Scientist: The target is a DUF971 domain-containing protein from Chloroflexota: MTTDQKQTPLDIAIDLKQSEVRIKWQDGHTSVYALDFLRKNCPCALCEEERKKAEATPMYVMSPDLANALGELDPSRPAEKVGQYALQFFWTDGHRSGIYTYAYLRQLG

The starting binder is an antibody Fv: VH: EVQLVQSGAEVKKPGSSVKVSCKASGYDITSYDMHWVRQAPGQSLEWIGYIDPLYGTTDYNQKFKNRATLTVDNPTNTAYMELSSLRSEDTAFYYCVNREGLLFYWGQGTLVTVSS VL: DIQLTQSPSTLSASVGDRVTITCRASESISGKKLSYLTWFQQKPGKAPKLLMYAASNLGSGVPSRFSGSGSGTEFTLTISSLQPDDFATYYCQQHYSLPWSFGQGTKVEVK

In silico complex, binder last:
Amino acid sequence: MTTDQKQTPLDIAIDLKQSEVRIKWQDGHTSVYALDFLRKNCPCALCEEERKKAEATPMYVMSPDLANALGELDPSRPAEKVGQYALQFFWTDGHRSGIYTYAYLRQLG
Amino acid sequence: EVQLVQSGAEVKKPGSSVKVSCKASGYDITSYDMHWVRQAPGQSLEWIGYIDPLYGTTDYNQKFKNRATLTVDNPTNTAYMELSSLRSEDTAFYYCVNREGLLFYWGQGTLVTVSS
Amino acid sequence: DIQLTQSPSTLSASVGDRVTITCRASESISGKKLSYLTWFQQKPGKAPKLLMYAASNLGSGVPSRFSGSGSGTEFTLTISSLQPDDFATYYCQQHYSLPWSFGQGTKVEVK
Repeated sequence: MTTDQKQTPLDIAIDLKQSEVRIKWQDGHTSVYALDFLRKNCPCALCEEERKKAEATPMYVMSPDLANALGELDPSRPAEKVGQYALQFFWTDGHRSGIYTYAYLRQLG
Repeated sequence: EVQLVQSGAEVKKPGSSVKVSCKASGYDITSYDMHWVRQAPGQSLEWIGYIDPLYGTTDYNQKFKNRATLTVDNPTNTAYMELSSLRSEDTAFYYCVNREGLLFYWGQGTLVTVSS
Repeated sequence: DIQLTQSPSTLSASVGDRVTITCRASESISGKKLSYLTWFQQKPGKAPKLLMYAASNLGSGVPSRFSGSGSGTEFTLTISSLQPDDFATYYCQQHYSLPWSFGQGTKVEVK
């Protein structure tokens, strides 16, 4: 199984009732992501900087917006594909700037 | 401060078209979806559709799908709603609505009057 | 499509009164964590103004005499002590699904 097959989704399911995203990959692996986990791991620049501050400074307190972020997707428009390479999630807190590449999603689990 | 300033009132004849503008200030229009809603005089509100200004993605209330067109001009931070084949029943206040997650910011409204 | 029904359609009240408006949805508009029900206040000749979001959260600058409750299909807006500025029409709105739906409105007027 090539790296390309490990990062190629065959099926993507967004389960709002179970609060999770499931991806079946071409290599046979299945990833299951809690929505809270995906929100906390948003790859956008702002969220990445917040995580770096938390790692580098034990007493760092996350911004109130990020600390209070809900792991709930907009039920009227939960996600969309970006080209053939990523997903964009639309969070109920208005956050939508994260582009989750399939490589990144596979890295996460 | 988020502000949405809409174009002025219009009087139109049946069968014509109208294009209402909505200029955003205080934020980049590409950050959030722009919705359009109308309100006939003395009545409740009715959703027309939305546009995602970043990608140009649209969805329309089925009632308006073949008559409404939502567009954006990102350099001017302005959204547009065009309604064609106007009828007297289209007389209403037309509002742009910026939706930021759970929050809703309304333009001041544009009265469009359709009469012979 | 989801229908919203408000009651009452018109309410006569005096300054200082406790006012209660209800909104009923034809199907649930609640997710796991949130209810997708918004309340707007509208005065004649003005655009709607955000009053409550997610059923129970005050909009920015909204006085604490306003409160909201409910989940699923039943929602309530309460004004604990009506003030002169509160005579207006109130709408509930769902954004759980597209198309958005709005209640028919509740006009709160001077007794």

Where do they meet?

Colleague: Mostly on the target's loops. Numbering runs sequentially along each chain, and residues not marked heavy or light are the target's. Heavy Asp33 and heavy Asp52 form salt bridges with Arg77 and Arg96, and heavy Arg99 pairs with Asp74. Light CDR1 gathers around Glu72, while light Tyr96 rests on Pro75. Nothing here is measured in a lab; structures and effects alike are computed predictions.

Scientist: What happens with serine in place of light Tyr36 and tyrosine in place of light Leu98?

Colleague: The pair is predicted to destabilize the complex greatly. Light Tyr36 hydrogen-bonds to Glu72 and lies against Pro75 and Thr92, whereas light Leu98 only grazes Ser76. Losing that ring may be the cause, but the variant cannot be placed reliably.

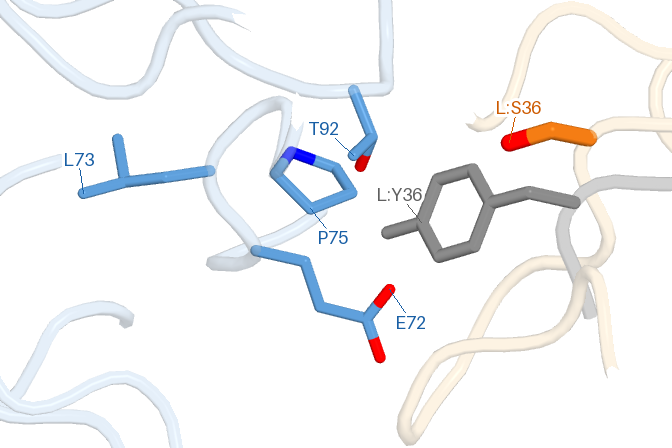
Serine in place of light Tyr36 near Glu72, Pro75 and Thr92, with the old side chain gray, the new one orange and target residues blue. Each close-up shows one of several predicted models, with close polar atoms joined by dashes; the description keeps to bonds found in a majority of the models.

Scientist: And lysine in place of heavy Tyr55, with leucine in place of light Gly31?

Colleague: This is predicted to stabilize the complex and becomes the working design. Both old residues hardly reach the target. Heavy Lys55 now pairs with Glu80 and hydrogen-bonds to Gln88, despite the nearby positive Arg77, and light Leu31 lies against Leu16 and Lys17. Together these gains seem to outweigh three lost hydrogen bonds to Glu72.

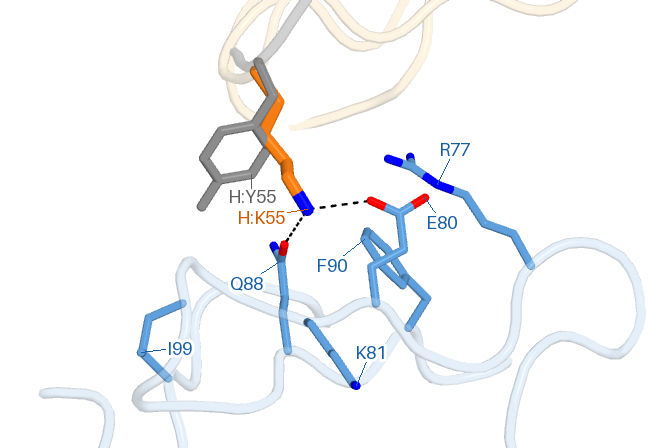
Lysine in place of heavy Tyr55, with the target's Arg77, Glu80 and Gln88.

Scientist: What about glutamine in place of heavy Gly101?

Colleague: The prediction is a less stable complex. Glutamine reaches Asp93, which glycine only brushes, and bonds to its backbone. However, heavy Leu102 and light Tyr36 each lose a contact with Thr92, so the added side chain may disturb its neighbors.

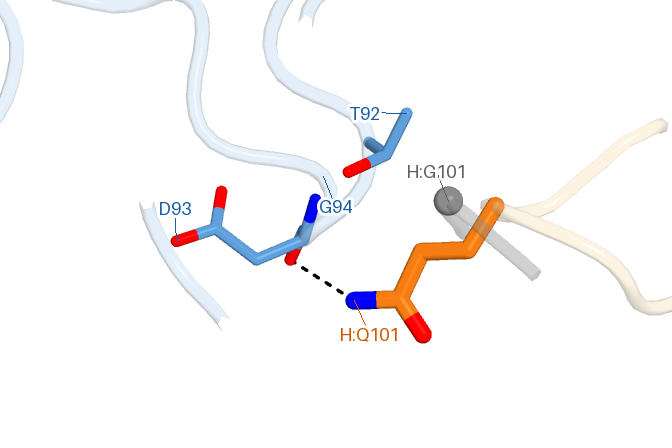
Glutamine in place of heavy Gly101, beside the target's Thr92, Asp93 and Gly94.

Scientist: Proline in place of heavy Asp33, and asparagine in place of light Tyr36?

Colleague: A large destabilization is predicted. The changes remove both the charge pairing with Arg77 and Arg96 and the ring covering Pro75 and Thr92. Either could matter, and there is no dependable structure to inspect.

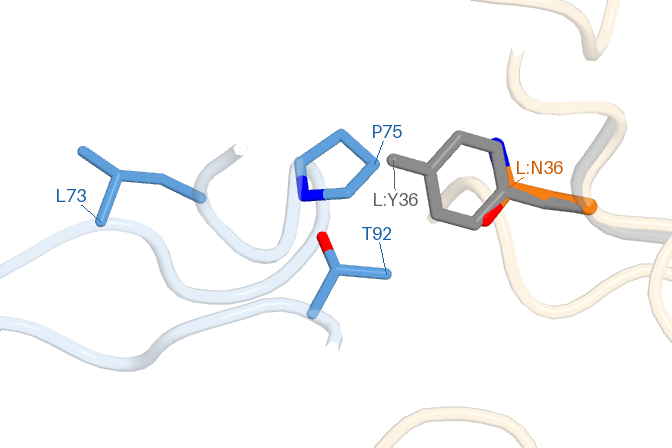
Asparagine in place of light Tyr36, overlaid on the earlier design's pose near Leu73, Pro75 and Thr92.

Scientist: How does histidine in place of light Leu34 fare?

Colleague: It is predicted to stabilize the complex and is carried forward. Leucine lies against Leu70, Glu72 and Thr92. Histidine keeps the Thr92 contact and the backbone bond to Glu72, and adds a side-chain hydrogen bond to that glutamate. A polar ring probably suits this acidic neighbor better. Light Leu31 also settles against Glu72 and Pro75.

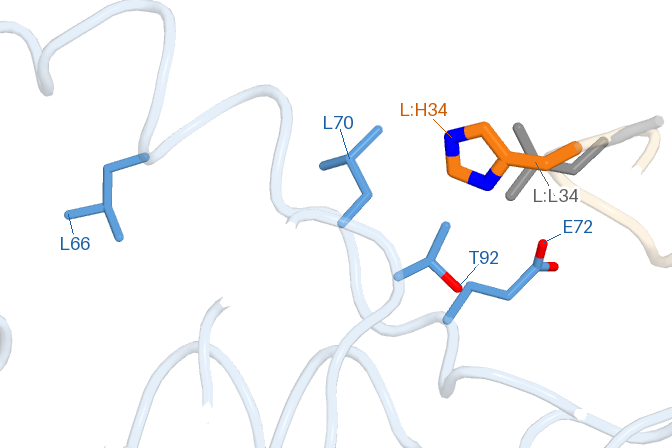
Histidine in place of light Leu34, with the target's Leu70, Glu72 and Thr92.

Scientist: Serine in place of heavy Asp52, plus valine in place of heavy Leu102?

Colleague: That is predicted to destabilize the complex severely. Salt bridges to Arg77 and Arg96 give way to a hydrogen bond with Arg77, and the shorter valine nearly loses hold of Thr92. Lost charge and lost packing may both contribute.

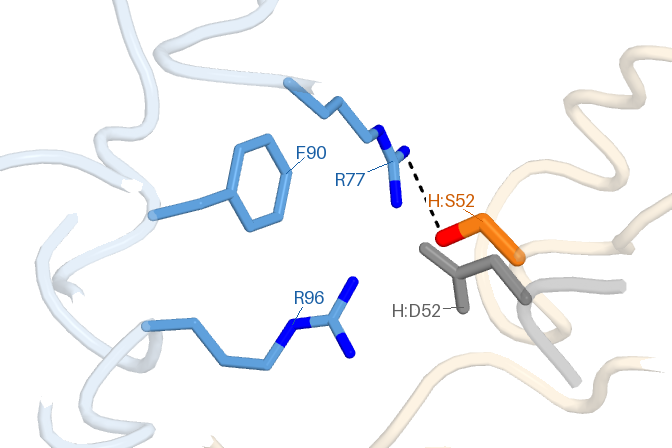
Serine in place of heavy Asp52, near the target's Arg77, Phe90 and Arg96.

Scientist: What does phenylalanine do in place of both light Tyr96 and light Leu98?

Colleague: Predicted stability is about the same, so the working design stays. Light Phe96 keeps the Pro75 contact and the backbone bond to Ser76, suggesting the hydroxyl is dispensable. Light Phe98 fits closer against Ser76 without evident benefit.

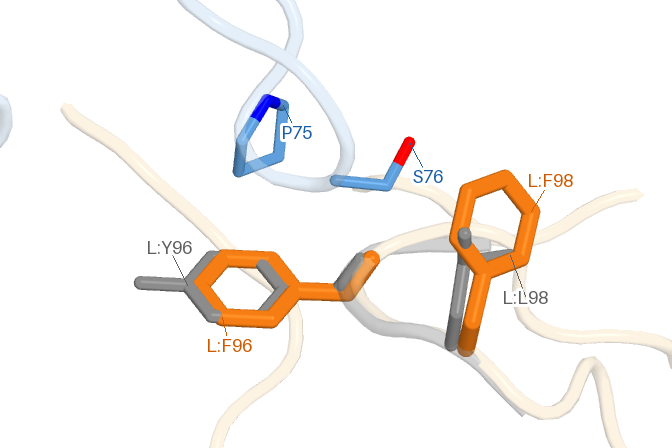
Phenylalanine in place of light Tyr96 and light Leu98, beside the target's Pro75 and Ser76.

Scientist: And phenylalanine in place of heavy Tyr32, with glutamate in place of light Tyr36?

Colleague: They are predicted to destabilize the complex. Heavy Phe32 gains contact with Gly94, but light Glu36 loses the tyrosine's hydrogen bonds to Glu72 and Thr92. It also puts a negative charge near Asp74, which plausibly repels it.

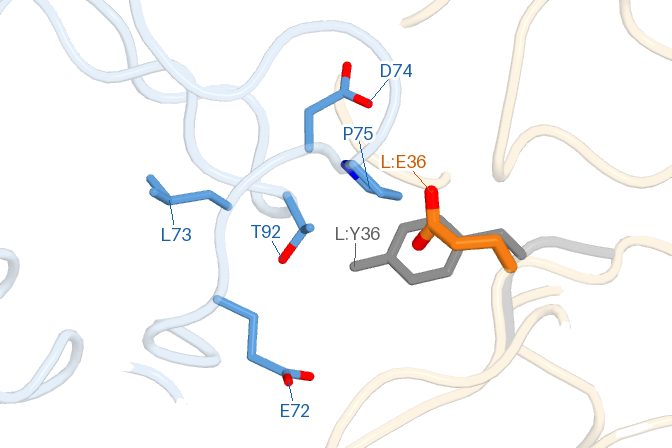
Glutamate in place of light Tyr36, among the target's Glu72, Asp74, Pro75 and Thr92.

Scientist: What about serine in place of heavy Gly101?

Colleague: The modelled complex is strongly destabilized. The only contact difference is a new hydrogen bond to the Thr92 backbone, which does not explain it. Since glutamine also loses here, the loop may need glycine's small size or backbone freedom.

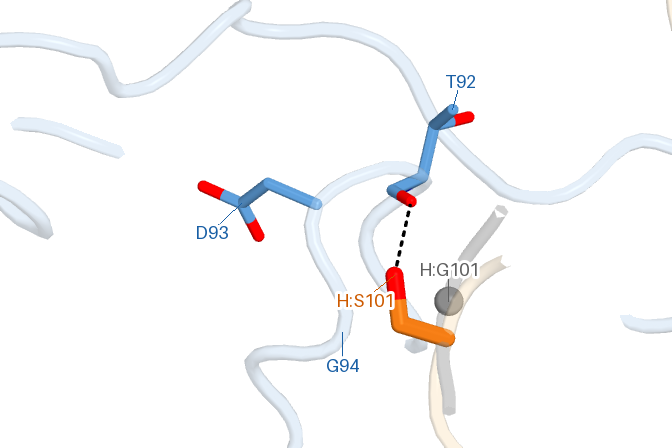
Serine in place of heavy Gly101, with the target's Thr92, Asp93 and Gly94.

Scientist: Tyrosine in place of light Leu31?

Colleague: This is predicted to destabilize the complex sharply. Tyrosine still meets Leu16 and Glu72, even bonding to the Leu16 backbone, but loses Pro75. Light Lys33 also loses its salt bridge to Asp36, so the larger ring may be rearranging the loop.

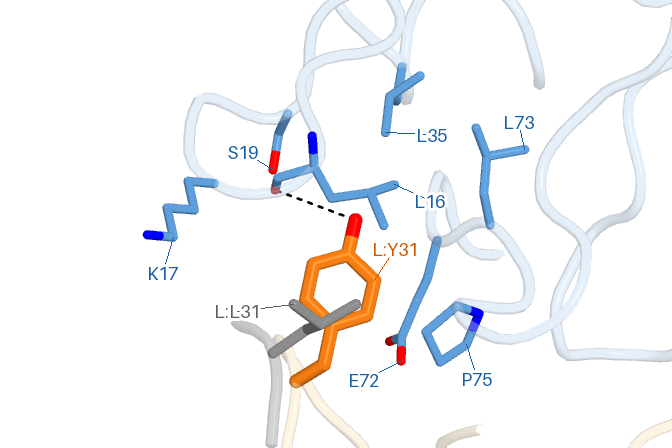
Tyrosine in place of light Leu31, near the target's Leu16, Glu72 and Pro75.

Scientist: How about tryptophan in place of heavy Tyr32 and glycine in place of light Leu31?

Colleague: Predicted stability falls steeply. Tryptophan adds contact with Gly94, but glycine gives up the packing on Leu16, Glu72 and Pro75, and light His34 loses its side-chain bond to Glu72. The missing leucine is a likely cause, though its effect is not isolated.

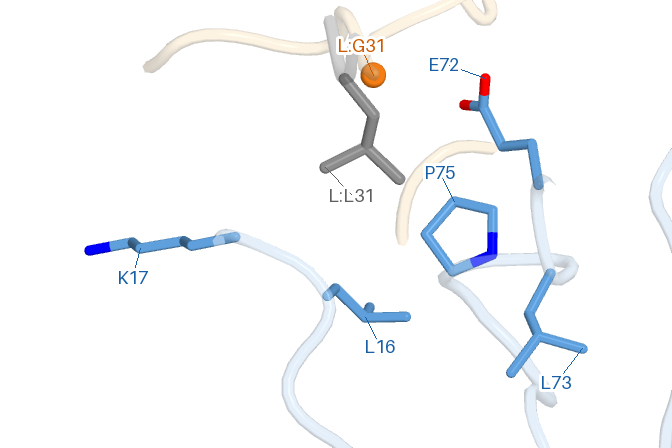
Glycine in place of light Leu31, with the target's Leu16, Glu72 and Pro75.

Scientist: Arginine in place of heavy Tyr50, and tyrosine in place of light Lys33?

Colleague: The pair is predicted to stabilize the complex, and both join the working design. Light Tyr33 trades a salt bridge with Asp36 for a hydrogen bond and spreads across Asp36, Leu70, Gly71 and Glu72, while light Lys32 takes over the bridge. Heavy Arg50 still lies against Arg77, but swaps a hydrogen bond for a like charge, so the light chain looks the likelier source of the gain.

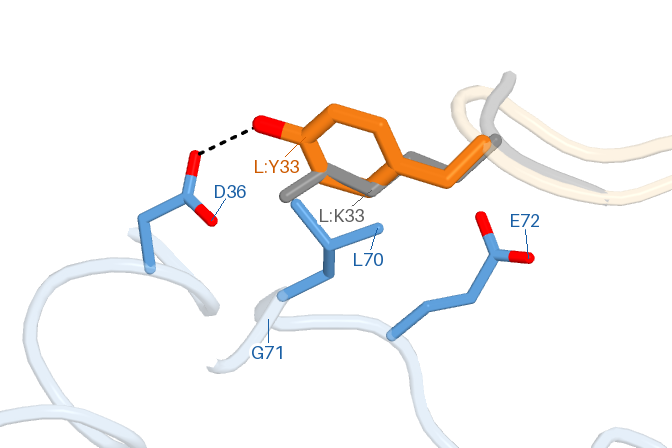
Tyrosine in place of light Lys33, beside the target's Asp36, Leu70, Gly71 and Glu72.

Scientist: What about leucine in place of heavy Tyr32, with tyrosine back in place of heavy Arg50?

Colleague: The prediction is essentially unchanged, and neither is kept. Leucine loses faint contacts with Gly94 and Arg96, while tyrosine removes the like charge but only skims Arg77. This hints that heavy Arg50 is not essential.

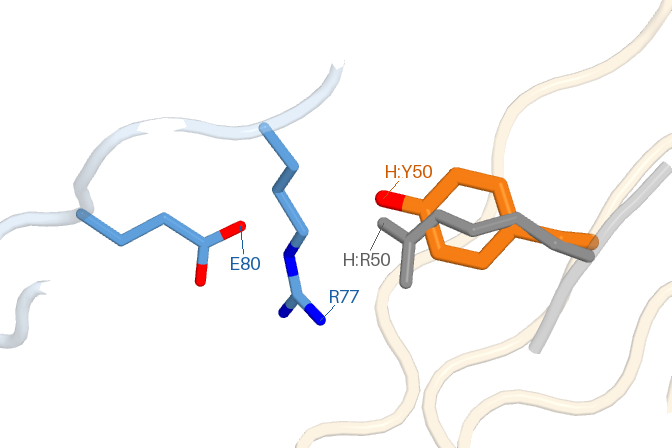
Tyrosine in place of heavy Arg50, near the target's Arg77 and Glu80.

Scientist: Isoleucine in place of heavy Asp33, with glycine in place of light Leu31?

Colleague: Together they are predicted to destabilize the complex greatly. Isoleucine cannot form the salt bridges to Arg77 and Arg96, glycine leaves Leu16, Lys17 and Pro75 without the leucine's cover, and the binder shifts position. The two effects cannot be separated.

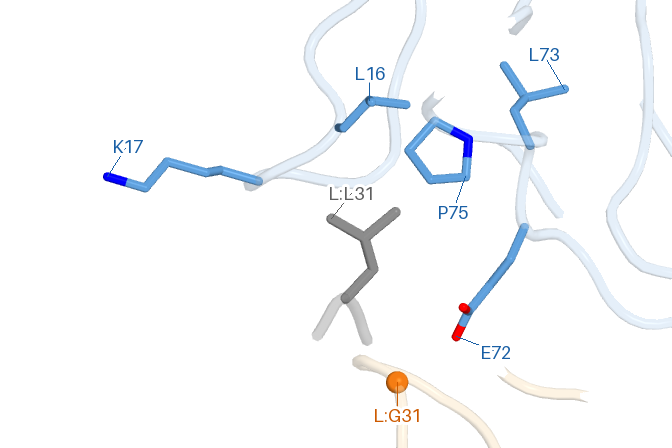
Glycine in place of light Leu31, beside the target's Leu16, Lys17, Glu72 and Pro75.

Scientist: And isoleucine in place of light Leu31, plus glycine in place of light Ser97?

Colleague: A much less stable complex is predicted. Isoleucine keeps Leu16 and Pro75 but loses Lys17 and Glu72, perhaps because it branches nearer the backbone. Light Gly97 grazes Ser76 just as serine does, though it might loosen its loop.

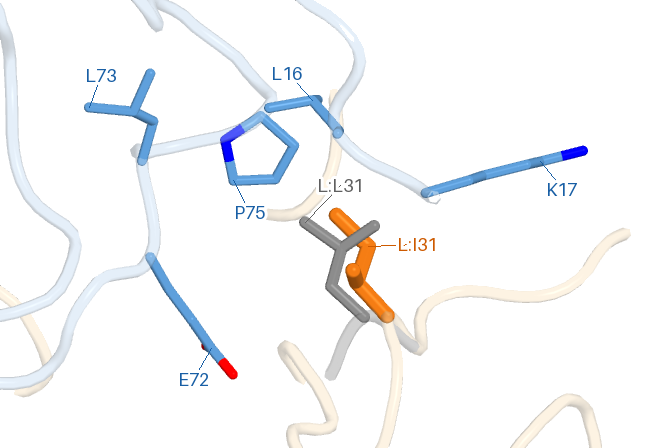
Isoleucine in place of light Leu31, with the target's Leu16, Lys17, Glu72 and Pro75.

Scientist: Threonine in place of light Ser30, and valine in place of light Tyr36?

Colleague: This variant is predicted to destabilize the complex. Threonine loses a backbone hydrogen bond to Lys17, and valine drops the bonds to Glu72 and Thr92 while scarcely reaching Pro75. Light Leu31 also comes away from Leu16 and Lys17, suggesting a wider disturbance.

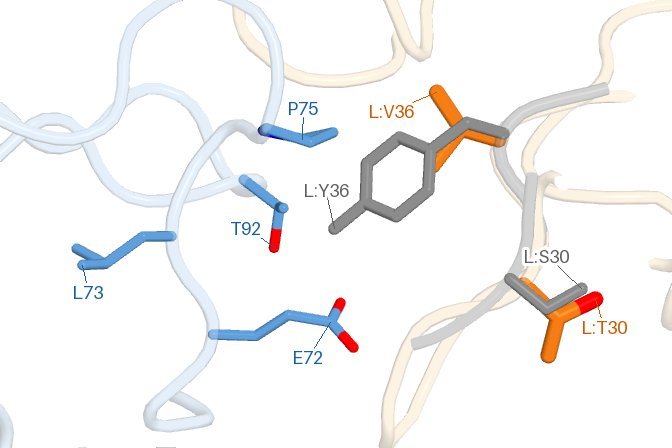
Valine in place of light Tyr36 and threonine in place of light Ser30, with the target's Glu72, Pro75 and Thr92.

Scientist: What of phenylalanine in place of heavy Tyr32 and arginine in place of light Tyr96?

Colleague: Destabilization is predicted, though the contacts explain little. Arginine preserves the Pro75 and Ser76 interactions, and phenylalanine gains contact with Gly94. The only evident loss is between light Leu31 and Lys17.

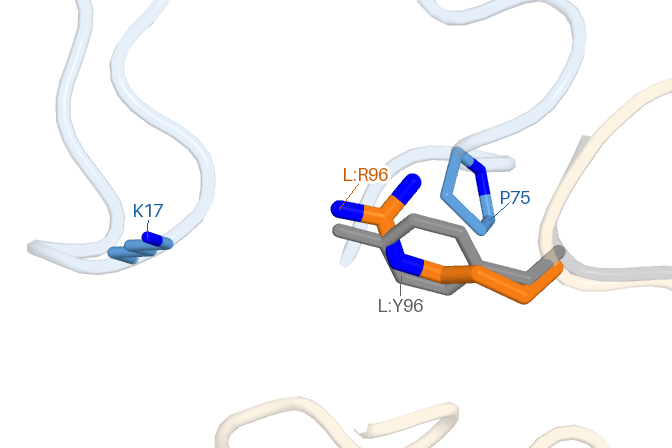
Arginine in place of light Tyr96, near the target's Lys17 and Pro75.

Scientist: And aspartate in place of light Ser28?

Colleague: It is predicted to leave stability about where it is, and is not adopted. A glancing contact with Lys17 becomes a salt bridge, whose benefit may be offset by the cost of drawing the charges out of water.

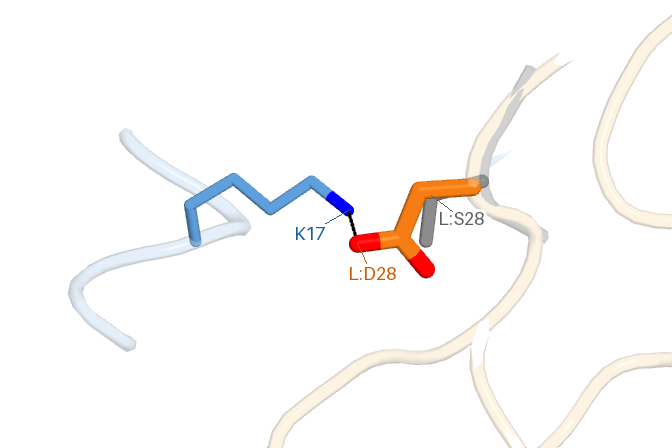
Aspartate in place of light Ser28, beside the target's Lys17.

Scientist: Which design comes out best overall?

Colleague: The one carrying heavy Arg50, heavy Lys55, light Leu31, light Tyr33 and light His34. Its interface is confidently modelled, and its complex is predicted to be far more stable than the starting one: VH: EVQLVQSGAEVKKPGSSVKVSCKASGYDITSYDMHWVRQAPGQSLEWIGRIDPLKGTTDYNQKFKNRATLTVDNPTNTAYMELSSLRSEDTAFYYCVNREGLLFYWGQGTLVTVSS VL: DIQLTQSPSTLSASVGDRVTITCRASESISLKYHSYLTWFQQKPGKAPKLLMYAASNLGSGVPSRFSGSGSGTEFTLTISSLQPDDFATYYCQQHYSLPWSFGQGTKVEVK

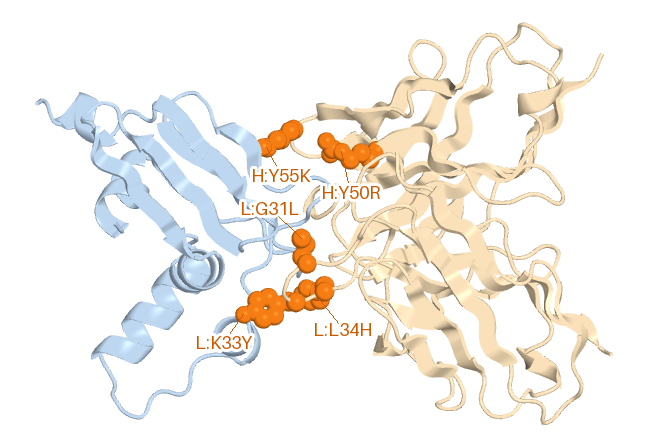
The whole final complex, with the target pale blue, the binder pale orange and side chains that differ from the start as orange spheres.

Scientist: So what does this target want from a binder?

Colleague: The predictions favor a light CDR1 fitted closely around Glu72. That means leucine at light 31 reaching Leu16 and Pro75, a hydrogen-bonding histidine at light 34, and tyrosines at light 33 and light 36 that both pack and hydrogen-bond. They also favor complementary charges: aspartates at heavy 33 and heavy 52 for the Arg77 and Arg96 patch, and lysine at heavy 55 for Glu80. Heavy Arg99 pairs with Asp74 and light Lys32 with Asp36, though neither is varied. Tyrosine or phenylalanine appears to suit light 96, and leucine at heavy 102 covers Thr92.

Many of these preferences rest on paired changes, so they remain inferences. The predictions argue against adding a side chain at heavy Gly101, reshaping light Leu31, shrinking or charging light Tyr36, or neutralizing those aspartates. They do not reliably reward an extra hydrogen bond or salt bridge, especially when neighboring contacts are lost.